# Fitting a nanobody to a DUF1492 protein

The surface in question is a largely helical face of a DUF1492 domain-containing protein from Facklamia hominis, where hydrophobic and charged side chains lie close together. The binder is a nanobody. Every structure and outcome here is a prediction, with no affinity measurement behind it.

Target: MKVTSNISPFPKQKTLSSTTEDTLIKMLDLSEQINQYIDRVVDLKKEINEAIIALGNEEEKTILEKRYVCFIVWEQIALDMGYSLQNCFKIHKRALSNIEVTS

Starting nanobody: QVQLAESGGGLVQPGGSLRLSCSASGGTSTILTMGWYRQAPGKQRELVASINALFLSTTNYADSVKGRFTISRDNVEKRVYLEMNNLKPEDTAVYYCNAEKLFGTYWGQGTQVTVSS

This is the structural model for those sequences.
């Protein structure tokens, strides 16, 4: 006697394991996206640092390093270098211009 | 540095369609924007479409191509496509792939698109 049954003794319903599996898959996809963004940020930081190092002027290099690599506020940069804020902004503007030409 | 290779240009009748493709290699993880420019004989090079390639996929189009052209990208291979529909004779130009980095601008060699009866 061959018996094939398509009838379940219980009503089919969405299980917690199916919902949990969907959530886990979304979490793994999100984790991979986050890792890709982190890798891009690391690569961008390397390119910024290389552009700063390539500047020929030590004052320009120092100002960009303090501001954009070390995240030092302008008032402290001025104190560190013994310059007025106005002079620091002048050097900063010149440094940004020279990065565009060099790269 | 970044190298760009275009494909998909050719001769097409008015109202026809073409799809341009551009692949990027070398230092592509830090490309900020990719896009397409075109230059007709005797005219200046103009932006056709651009797409942000780093974080958000925002697009920009020249007014003359809105609704007819669509730019898209493939994040895995750093490839950009330009779907050109309802082509007109004034779309005839050399189309250049472009990539912008924080400290550099890169161009392909260009592909000819000719729209003629």
């Amino acid at each position: 006697m061959k018996v094939t049954s398509n009838i379940s003794p219980f009503p089919k319903q969405k299980t917690l394991s199916s919902t949990t599996e969907d959530t886990l898959i979304k979490m793994l996809d999100l984790s991979e996206q986050i890792n890709q963004y982190i890798d891009r940020v690391v690569d961008l930081k390397k390119e910024i640092n290389e552009a700063i190092i390539a500047l020929g002027n030590e004052e320009e290099k120092t100002i960009l390093e303090k501001r954009y690599v070390c995240f030092i506020v302008w008032e402290q940069i001025a104190l560190d270098m013994g310059y007025s804020l106005q002079n620091c902004f002048k050097i900063h503007k010149r440094a940004l211009s020279n990065i565009e030409v060099t790269s | 540095q970044v190298q760009l290779a275009e494909s998909g240009g050719g001769l097409v009748q008015p109202g026809g369609s073409l799809r341009l493709s551009c692949s990027a290699s070398g230092g592509t993880s830090t490309i900020l924007t990719m896009g397409w420019y075109r230059q007709a004989p005797g005219k200046q090079r103009e932006l056709v479409a651009s797409i942000n390639a780093l974080f958000l996929s925002t697009t920009n189009y020249a007014d003359s191509v809105k609704g007819r052209f669509t730019i898209s990208r493939d994040n895995v291979e750093k490839r950009v496509y330009l779907e050109m529909n309802n082509l007109k004779p004034e779309d005839t130009a050399v189309y250049y792939c472009n990539a912008e980095k924080l400290f550099g601008t890169y161009w392909g060699q260009g592909t000819q698109v000719t729209v003629s009866s």

Residues are numbered sequentially along each chain, without an antibody numbering scheme. Each variant edits the template, meaning the best design so far, and is compared with it.

## The CDR2 and CDR3 loops

The starting nanobody has no reliable placement on the target, so its residues have no contacts to name. The first variant changes both loops with p.Leu54Glu + p.Phe55Met + p.Phe103Tyr. It comes out behind in the prediction and is still unplaced. All three edits reduce hydrophobic character, but their effects cannot be separated.

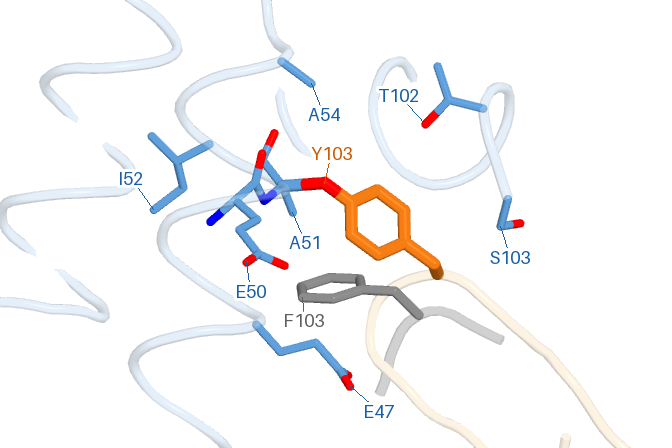
The p.Phe103Tyr edit near target Glu47, Ala51 and Ile52, with the old side chain gray, the new one orange and target residues blue. Only one of the repeated predictions is pictured each time, with dashes for its possible hydrogen bonds; the description keeps to bonds found in a majority of the models.

On its own, p.Phe103Ala cuts that CDR3 side chain down to a methyl group. The variant is less likely to bind, by the model. Its position stays uncertain, though the loss suggests that the ring is useful.

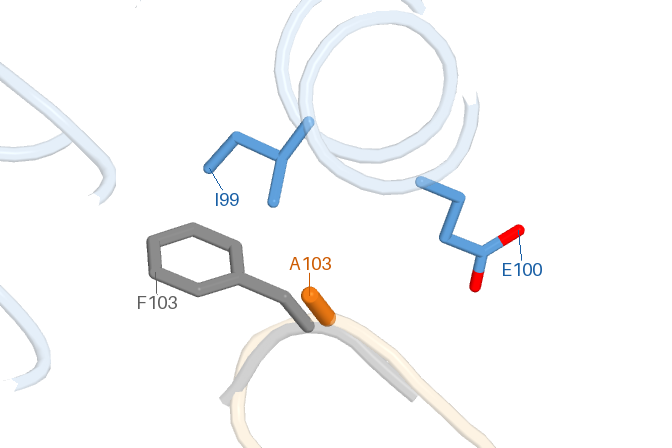
The p.Phe103Ala edit near target Ile99 and Glu100, with the old binder overlaid on the new pose.

In CDR2, p.Phe55Trp enlarges an aromatic side chain. Predicted binding is about the same, and no dependable pose emerges.

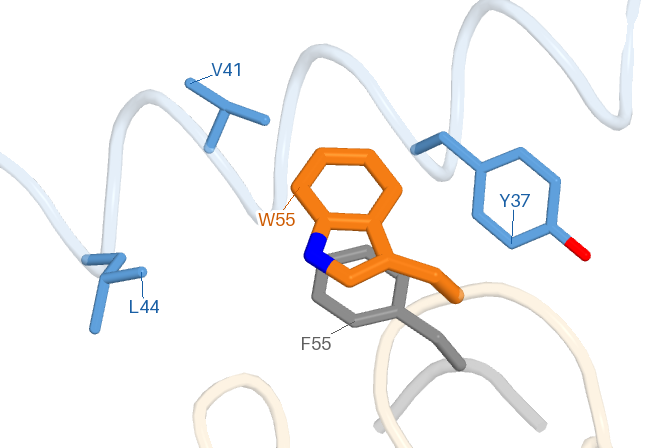
The p.Phe55Trp edit beside target Tyr37, Val41 and Leu44.

Going smaller, p.Phe55Val replaces the ring with a short branched group. The calculation is again largely indifferent. Size here seems to matter little while the binder is unplaced, and the template keeps Phe55.

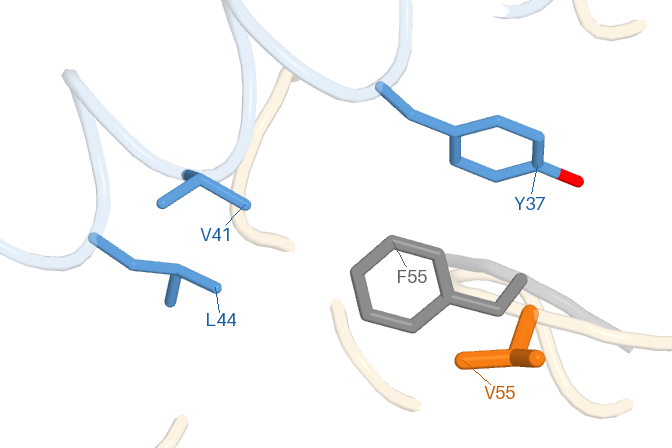
The p.Phe55Val edit beside target Tyr37, Val41 and Leu44.

With p.Phe103Lys, CDR3 trades its ring for a flexible, positively charged chain. This is a poorer predicted binder, also without a settled pose. As with alanine, the missing hydrophobic bulk may be responsible.

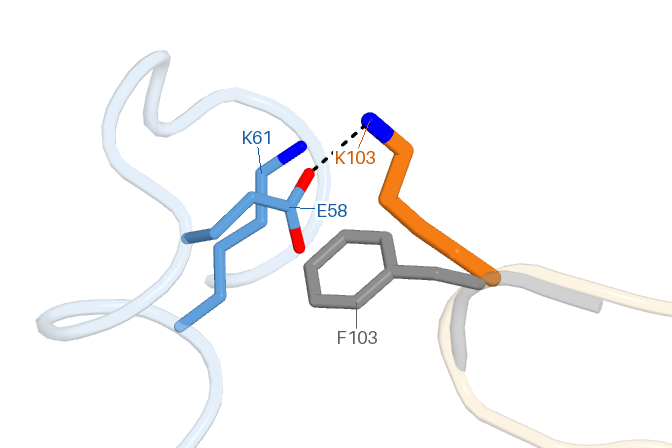
The p.Phe103Lys edit near target Glu58 and Lys61, with the old binder overlaid on the new pose.

The edit p.Ala53Phe adds a ring to CDR2. The prediction hardly moves, and no reliable contact appears, so Ala53 stays.

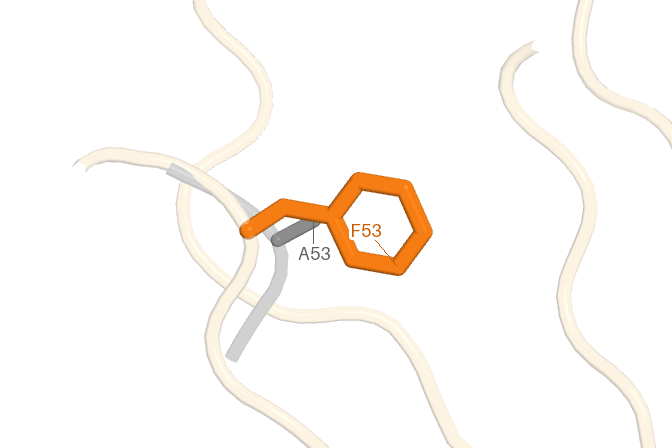
The p.Ala53Phe edit, with no target residue near enough to draw.

Next, p.Asn52Asp + p.Leu54Val + p.Phe103Leu adds a negative charge and shrinks two hydrophobic side chains. The combination is disfavored by the calculation. With the binder still unplaced, no contact shows which edit is costly.

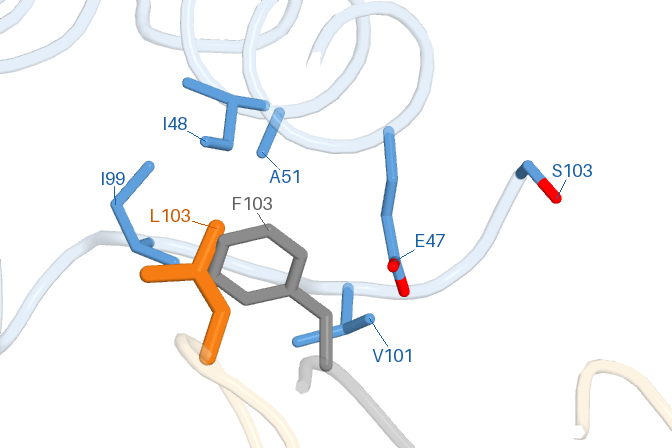
The p.Phe103Leu edit among target Glu47, Ile48, Ala51 and Ile99.

## The CDR1 and CDR3 loops

In CDR1, p.Ser29Leu swaps a small hydroxyl-bearing side chain for a greasy one. It is predicted to weaken binding. Losing a hydrogen-bonding group could matter, but there is no trustworthy pose to check this against.

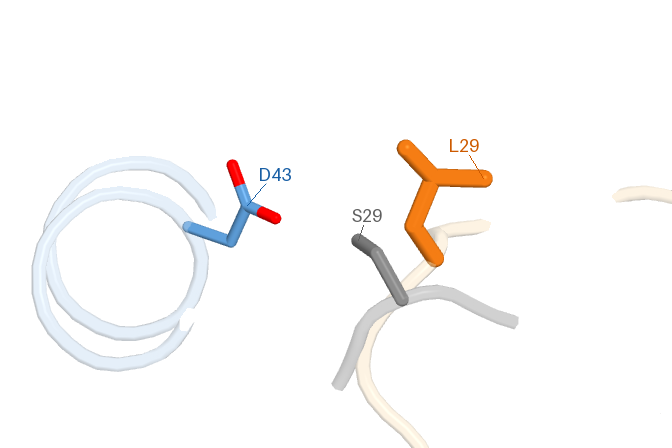
The p.Ser29Leu edit near target Asp43, with the old binder overlaid on the new pose.

Back in CDR3, p.Phe103Val keeps the position hydrophobic but makes it smaller. The variant comes out behind in the prediction and remains unplaced. Taken with alanine and lysine, this suggests that the position needs a large nonpolar surface.

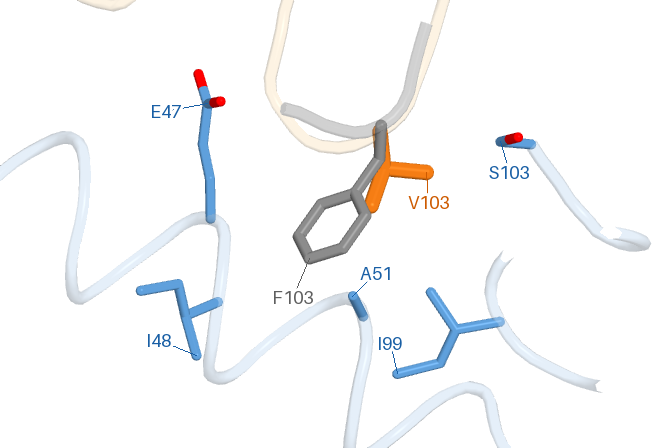
The p.Phe103Val edit among target Glu47, Ile48, Ala51 and Ile99.

One residue earlier, p.Leu102Phe replaces a branched side chain with a ring. This variant is more likely to bind, by the model, and becomes the template. The nanobody now has a credible pose, with its Phe102 resting against target Ile48 and Tyr68. A broad, flat ring probably fits this hydrophobic patch better than leucine does.

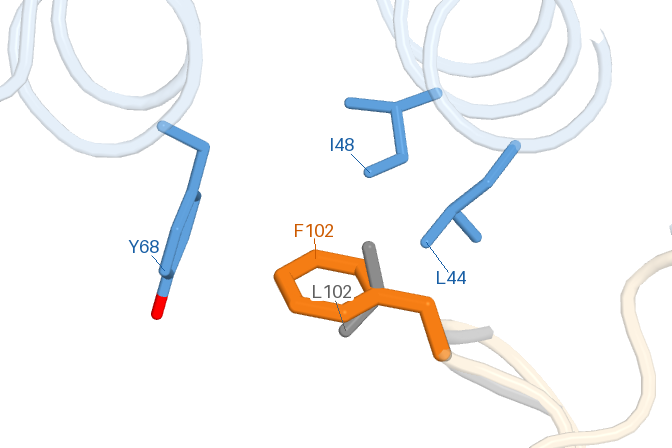
The p.Leu102Phe edit beside target Leu44, Ile48 and Tyr68, with the old binder overlaid on the new pose.

The next variant is p.Ser29Thr + p.Thr30Glu + p.Leu32Met. In the template, Ser29 hydrogen-bonds to target Asp43, and Leu32 touches target Leu44. The binder's Thr30 lies against target Asp43, Leu44 and Glu47 and hydrogen-bonds to the last. The variant is a far poorer predicted binder and loses its defined pose. A glutamate placed between two acidic residues would plausibly be repelled, although the other edits may share the blame.

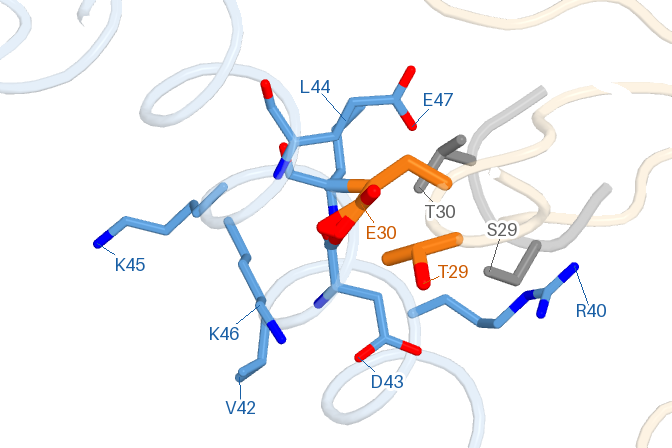
The p.Thr30Glu and p.Ser29Thr edits near target Arg40, Asp43, Leu44 and Glu47.

## CDR2 and CDR3 along the target's helices

The edit p.Leu54Phe changes a residue that leans on target Arg40 and makes a backbone hydrogen bond to it. It is favored by the calculation and joins the template. Phe54 keeps both interactions and also reaches target Val41 and Leu44, so the gain likely comes from covering more of the helix's nonpolar surface.

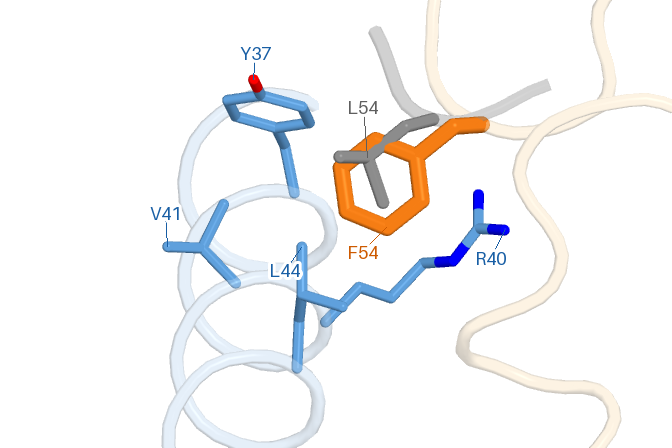
The p.Leu54Phe edit among target Tyr37, Arg40, Val41 and Leu44.

Then comes p.Phe54Leu + p.Glu100Gln + p.Phe102Leu. It removes the ring on target Arg40, Val41 and Leu44 and the ring on target Ile48 and Tyr68, while neutralizing the binder's Glu100, which has no consistent contact. The variant is less likely to bind, by the model, and its placement becomes uncertain. That fits the earlier gains from each ring, but says little about glutamine.

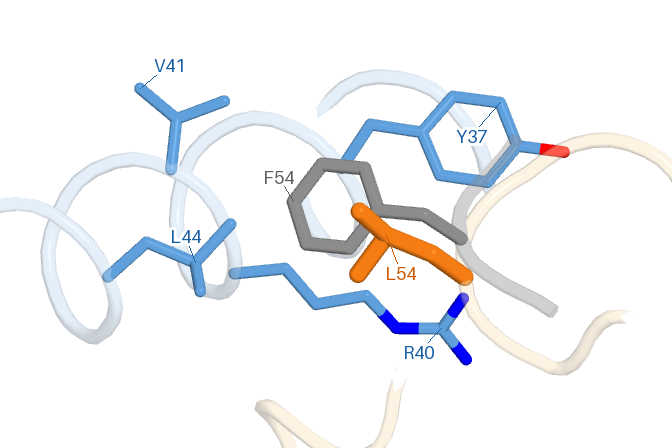
The p.Phe54Leu edit among target Tyr37, Arg40, Val41 and Leu44.

The combination p.Ala53Tyr + p.Phe55Met + p.Phe103Trp alters three contacting residues. The backbone of Ala53 hydrogen-bonds to target Arg40, Phe55 sits on target Tyr37, and Phe103 nestles among target Ile48, Ala51, Leu96 and Ile99. Together the edits are predicted to weaken binding.

Trp103 keeps the same partners, and Met55 stays on target Tyr37 while adding a backbone hydrogen bond to it. Tyr53, however, only grazes target Arg40, and the backbone bonds to that arginine from binder positions 53 and 29 are gone. Their loss may explain the result, though no edit is isolated.

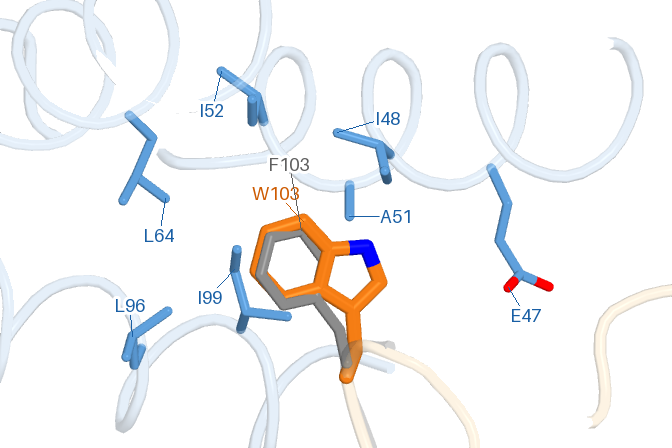
The p.Phe103Trp edit among target Ile48, Ala51, Ile52, Leu96 and Ile99.

## The edges of the interface

In CDR3, p.Gly104Phe puts a ring on a residue with no steady hold on the target. The result is a better predicted binder and the new template. Phe104 lies against target Ala51, Ile99 and Ser103, and the binder's Phe103 now also touches target Tyr68. The ring probably extends the hydrophobic contact over surface that glycine leaves uncovered.

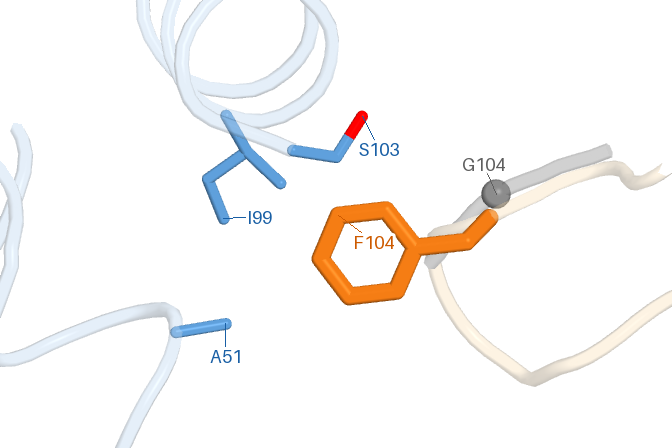
The p.Gly104Phe edit beside target Ala51, Ile99 and Ser103.

In CDR1, p.Ser29Ile replaces a serine that hydrogen-bonds to target Asp43 and makes a backbone bond to target Arg40. The edit is disfavored by the calculation and is not kept. Ile29 makes neither bond and only brushes target Asp43. The binder's Thr30 also loses its packing against target Asp43 and Glu47, and Phe103 loses target Ala51. As with leucine earlier, a nonpolar group seems a poor substitute for the hydroxyl in this setting.

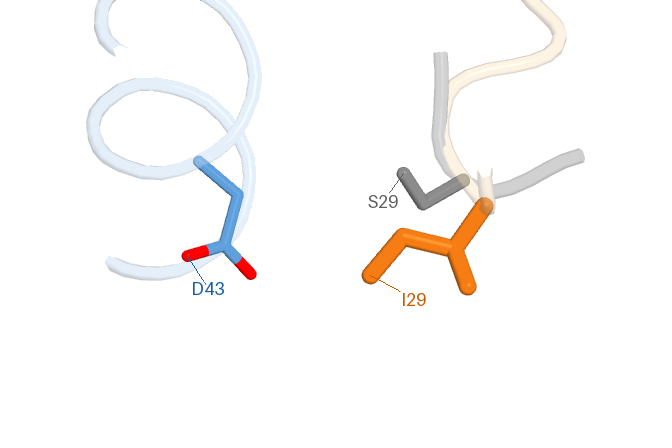
The p.Ser29Ile edit near target Asp43, with the old binder overlaid on the new pose.

Next door, p.Thr30Trp replaces the threonine that fits against target Asp43, Leu44 and Glu47 and hydrogen-bonds to that glutamate. This variant falls far behind in the prediction, with no reliable pose left. Tryptophan is probably too bulky for the spot and, like the earlier glutamate, lacks threonine's hydroxyl.

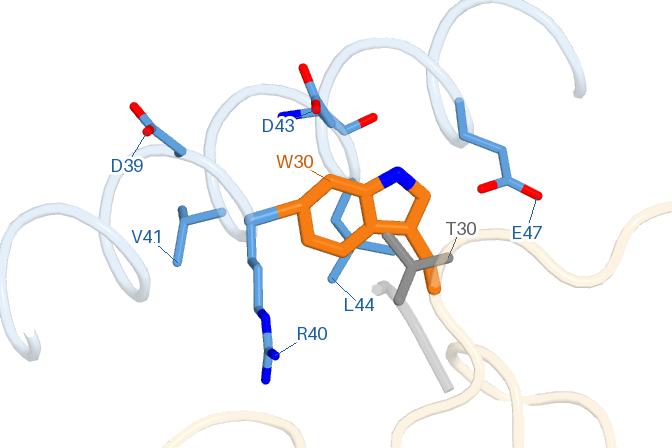
The p.Thr30Trp edit near target Arg40, Asp43, Leu44 and Glu47.

The variant p.Ser29Ile + p.Lys101Tyr + p.Tyr106Arg spans CDR1 and CDR3. In the template, Ser29 bonds to target Arg40 and Asp43, Lys101 lies against target Glu47 in a salt bridge, and Tyr106 has no lasting contact. The combination comes out ahead in the prediction, and all three edits are kept.

The pose shifts. Arg106 forms a salt bridge with target Glu100 and hydrogen-bonds to the backbone of target Glu100 and Ser103. Ile29 now rests on target Glu47 and Ser103, while Tyr101 has no stable partner. The binder's Thr30 gains a backbone bond to target Glu47 but loses its packing on target Asp43 and Glu47, and Phe104 trades target Ala51 for Glu100.

Since isoleucine alone is disfavored, its place here seems to depend on the other edits and the shifted pose. The arginine's new bonds are a plausible source of the gain, but it is never tried alone.

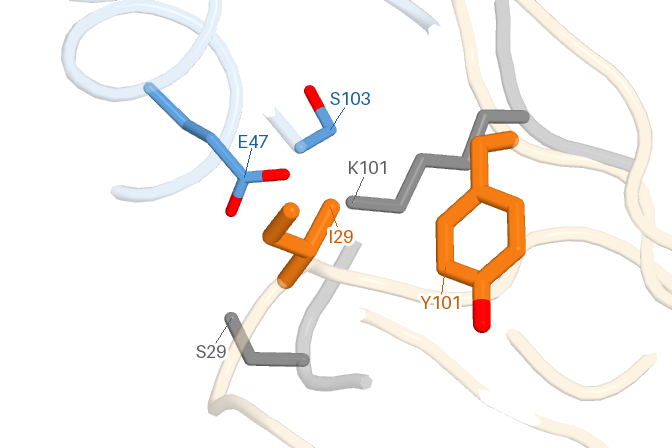
The p.Ser29Ile and p.Lys101Tyr edits near target Glu47 and Ser103, with the old binder overlaid on the new pose.

## What this target wants

That last variant is the best overall, a far better predicted binder than the start, with a confidently modelled interface. It carries p.Ser29Ile + p.Leu54Phe + p.Lys101Tyr + p.Leu102Phe + p.Gly104Phe + p.Tyr106Arg.

Final nanobody: QVQLAESGGGLVQPGGSLRLSCSASGGTITILTMGWYRQAPGKQRELVASINAFFLSTTNYADSVKGRFTISRDNVEKRVYLEMNNLKPEDTAVYYCNAEYFFFTRWGQGTQVTVSS

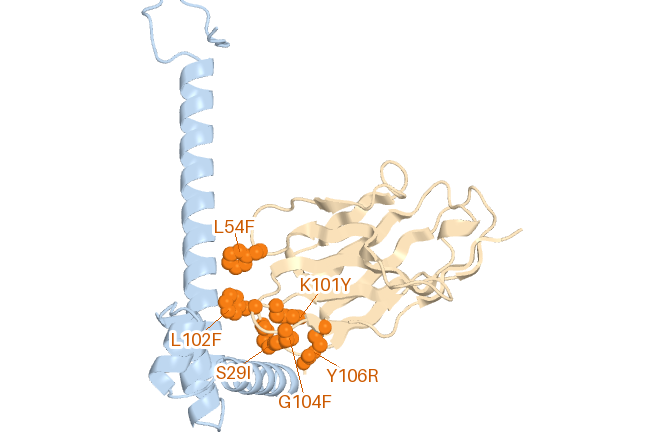
The final complex, with the target pale blue, the binder pale orange and side chains that differ from the start shown as orange spheres.

Above all, the predictions favor phenylalanine rings on the target's hydrophobic surface. In CDR3, Phe102 covers target Ile48 and Tyr68, Phe103 sits among target Ile48, Ala51, Ile52, Tyr68, Leu96 and Ile99, and Phe104 reaches target Ile99, Glu100 and Ser103. In CDR2, Phe54 spans target Tyr37, Arg40, Val41 and Leu44. The binder's Phe55 also meets target Tyr37, but appears more tolerant, at least before a pose is established.

Around these rings, the favored design has well-matched polar contacts. Binder positions 53 and 54 make backbone bonds to target Arg40, the small Thr30 bonds to target Glu47, and the positive Arg106 pairs with target Glu100. The framework's Val2 adds a backbone bond to target Ser103.

The predictions argue against shrinking or charging binder position 103, returning 54 and 102 to leucine, and putting a bulky residue, or probably an acidic one, at 30. They also disfavor a hydrophobic residue at 29 as a lone edit: isoleucine is favored there only alongside Tyr101 and Arg106.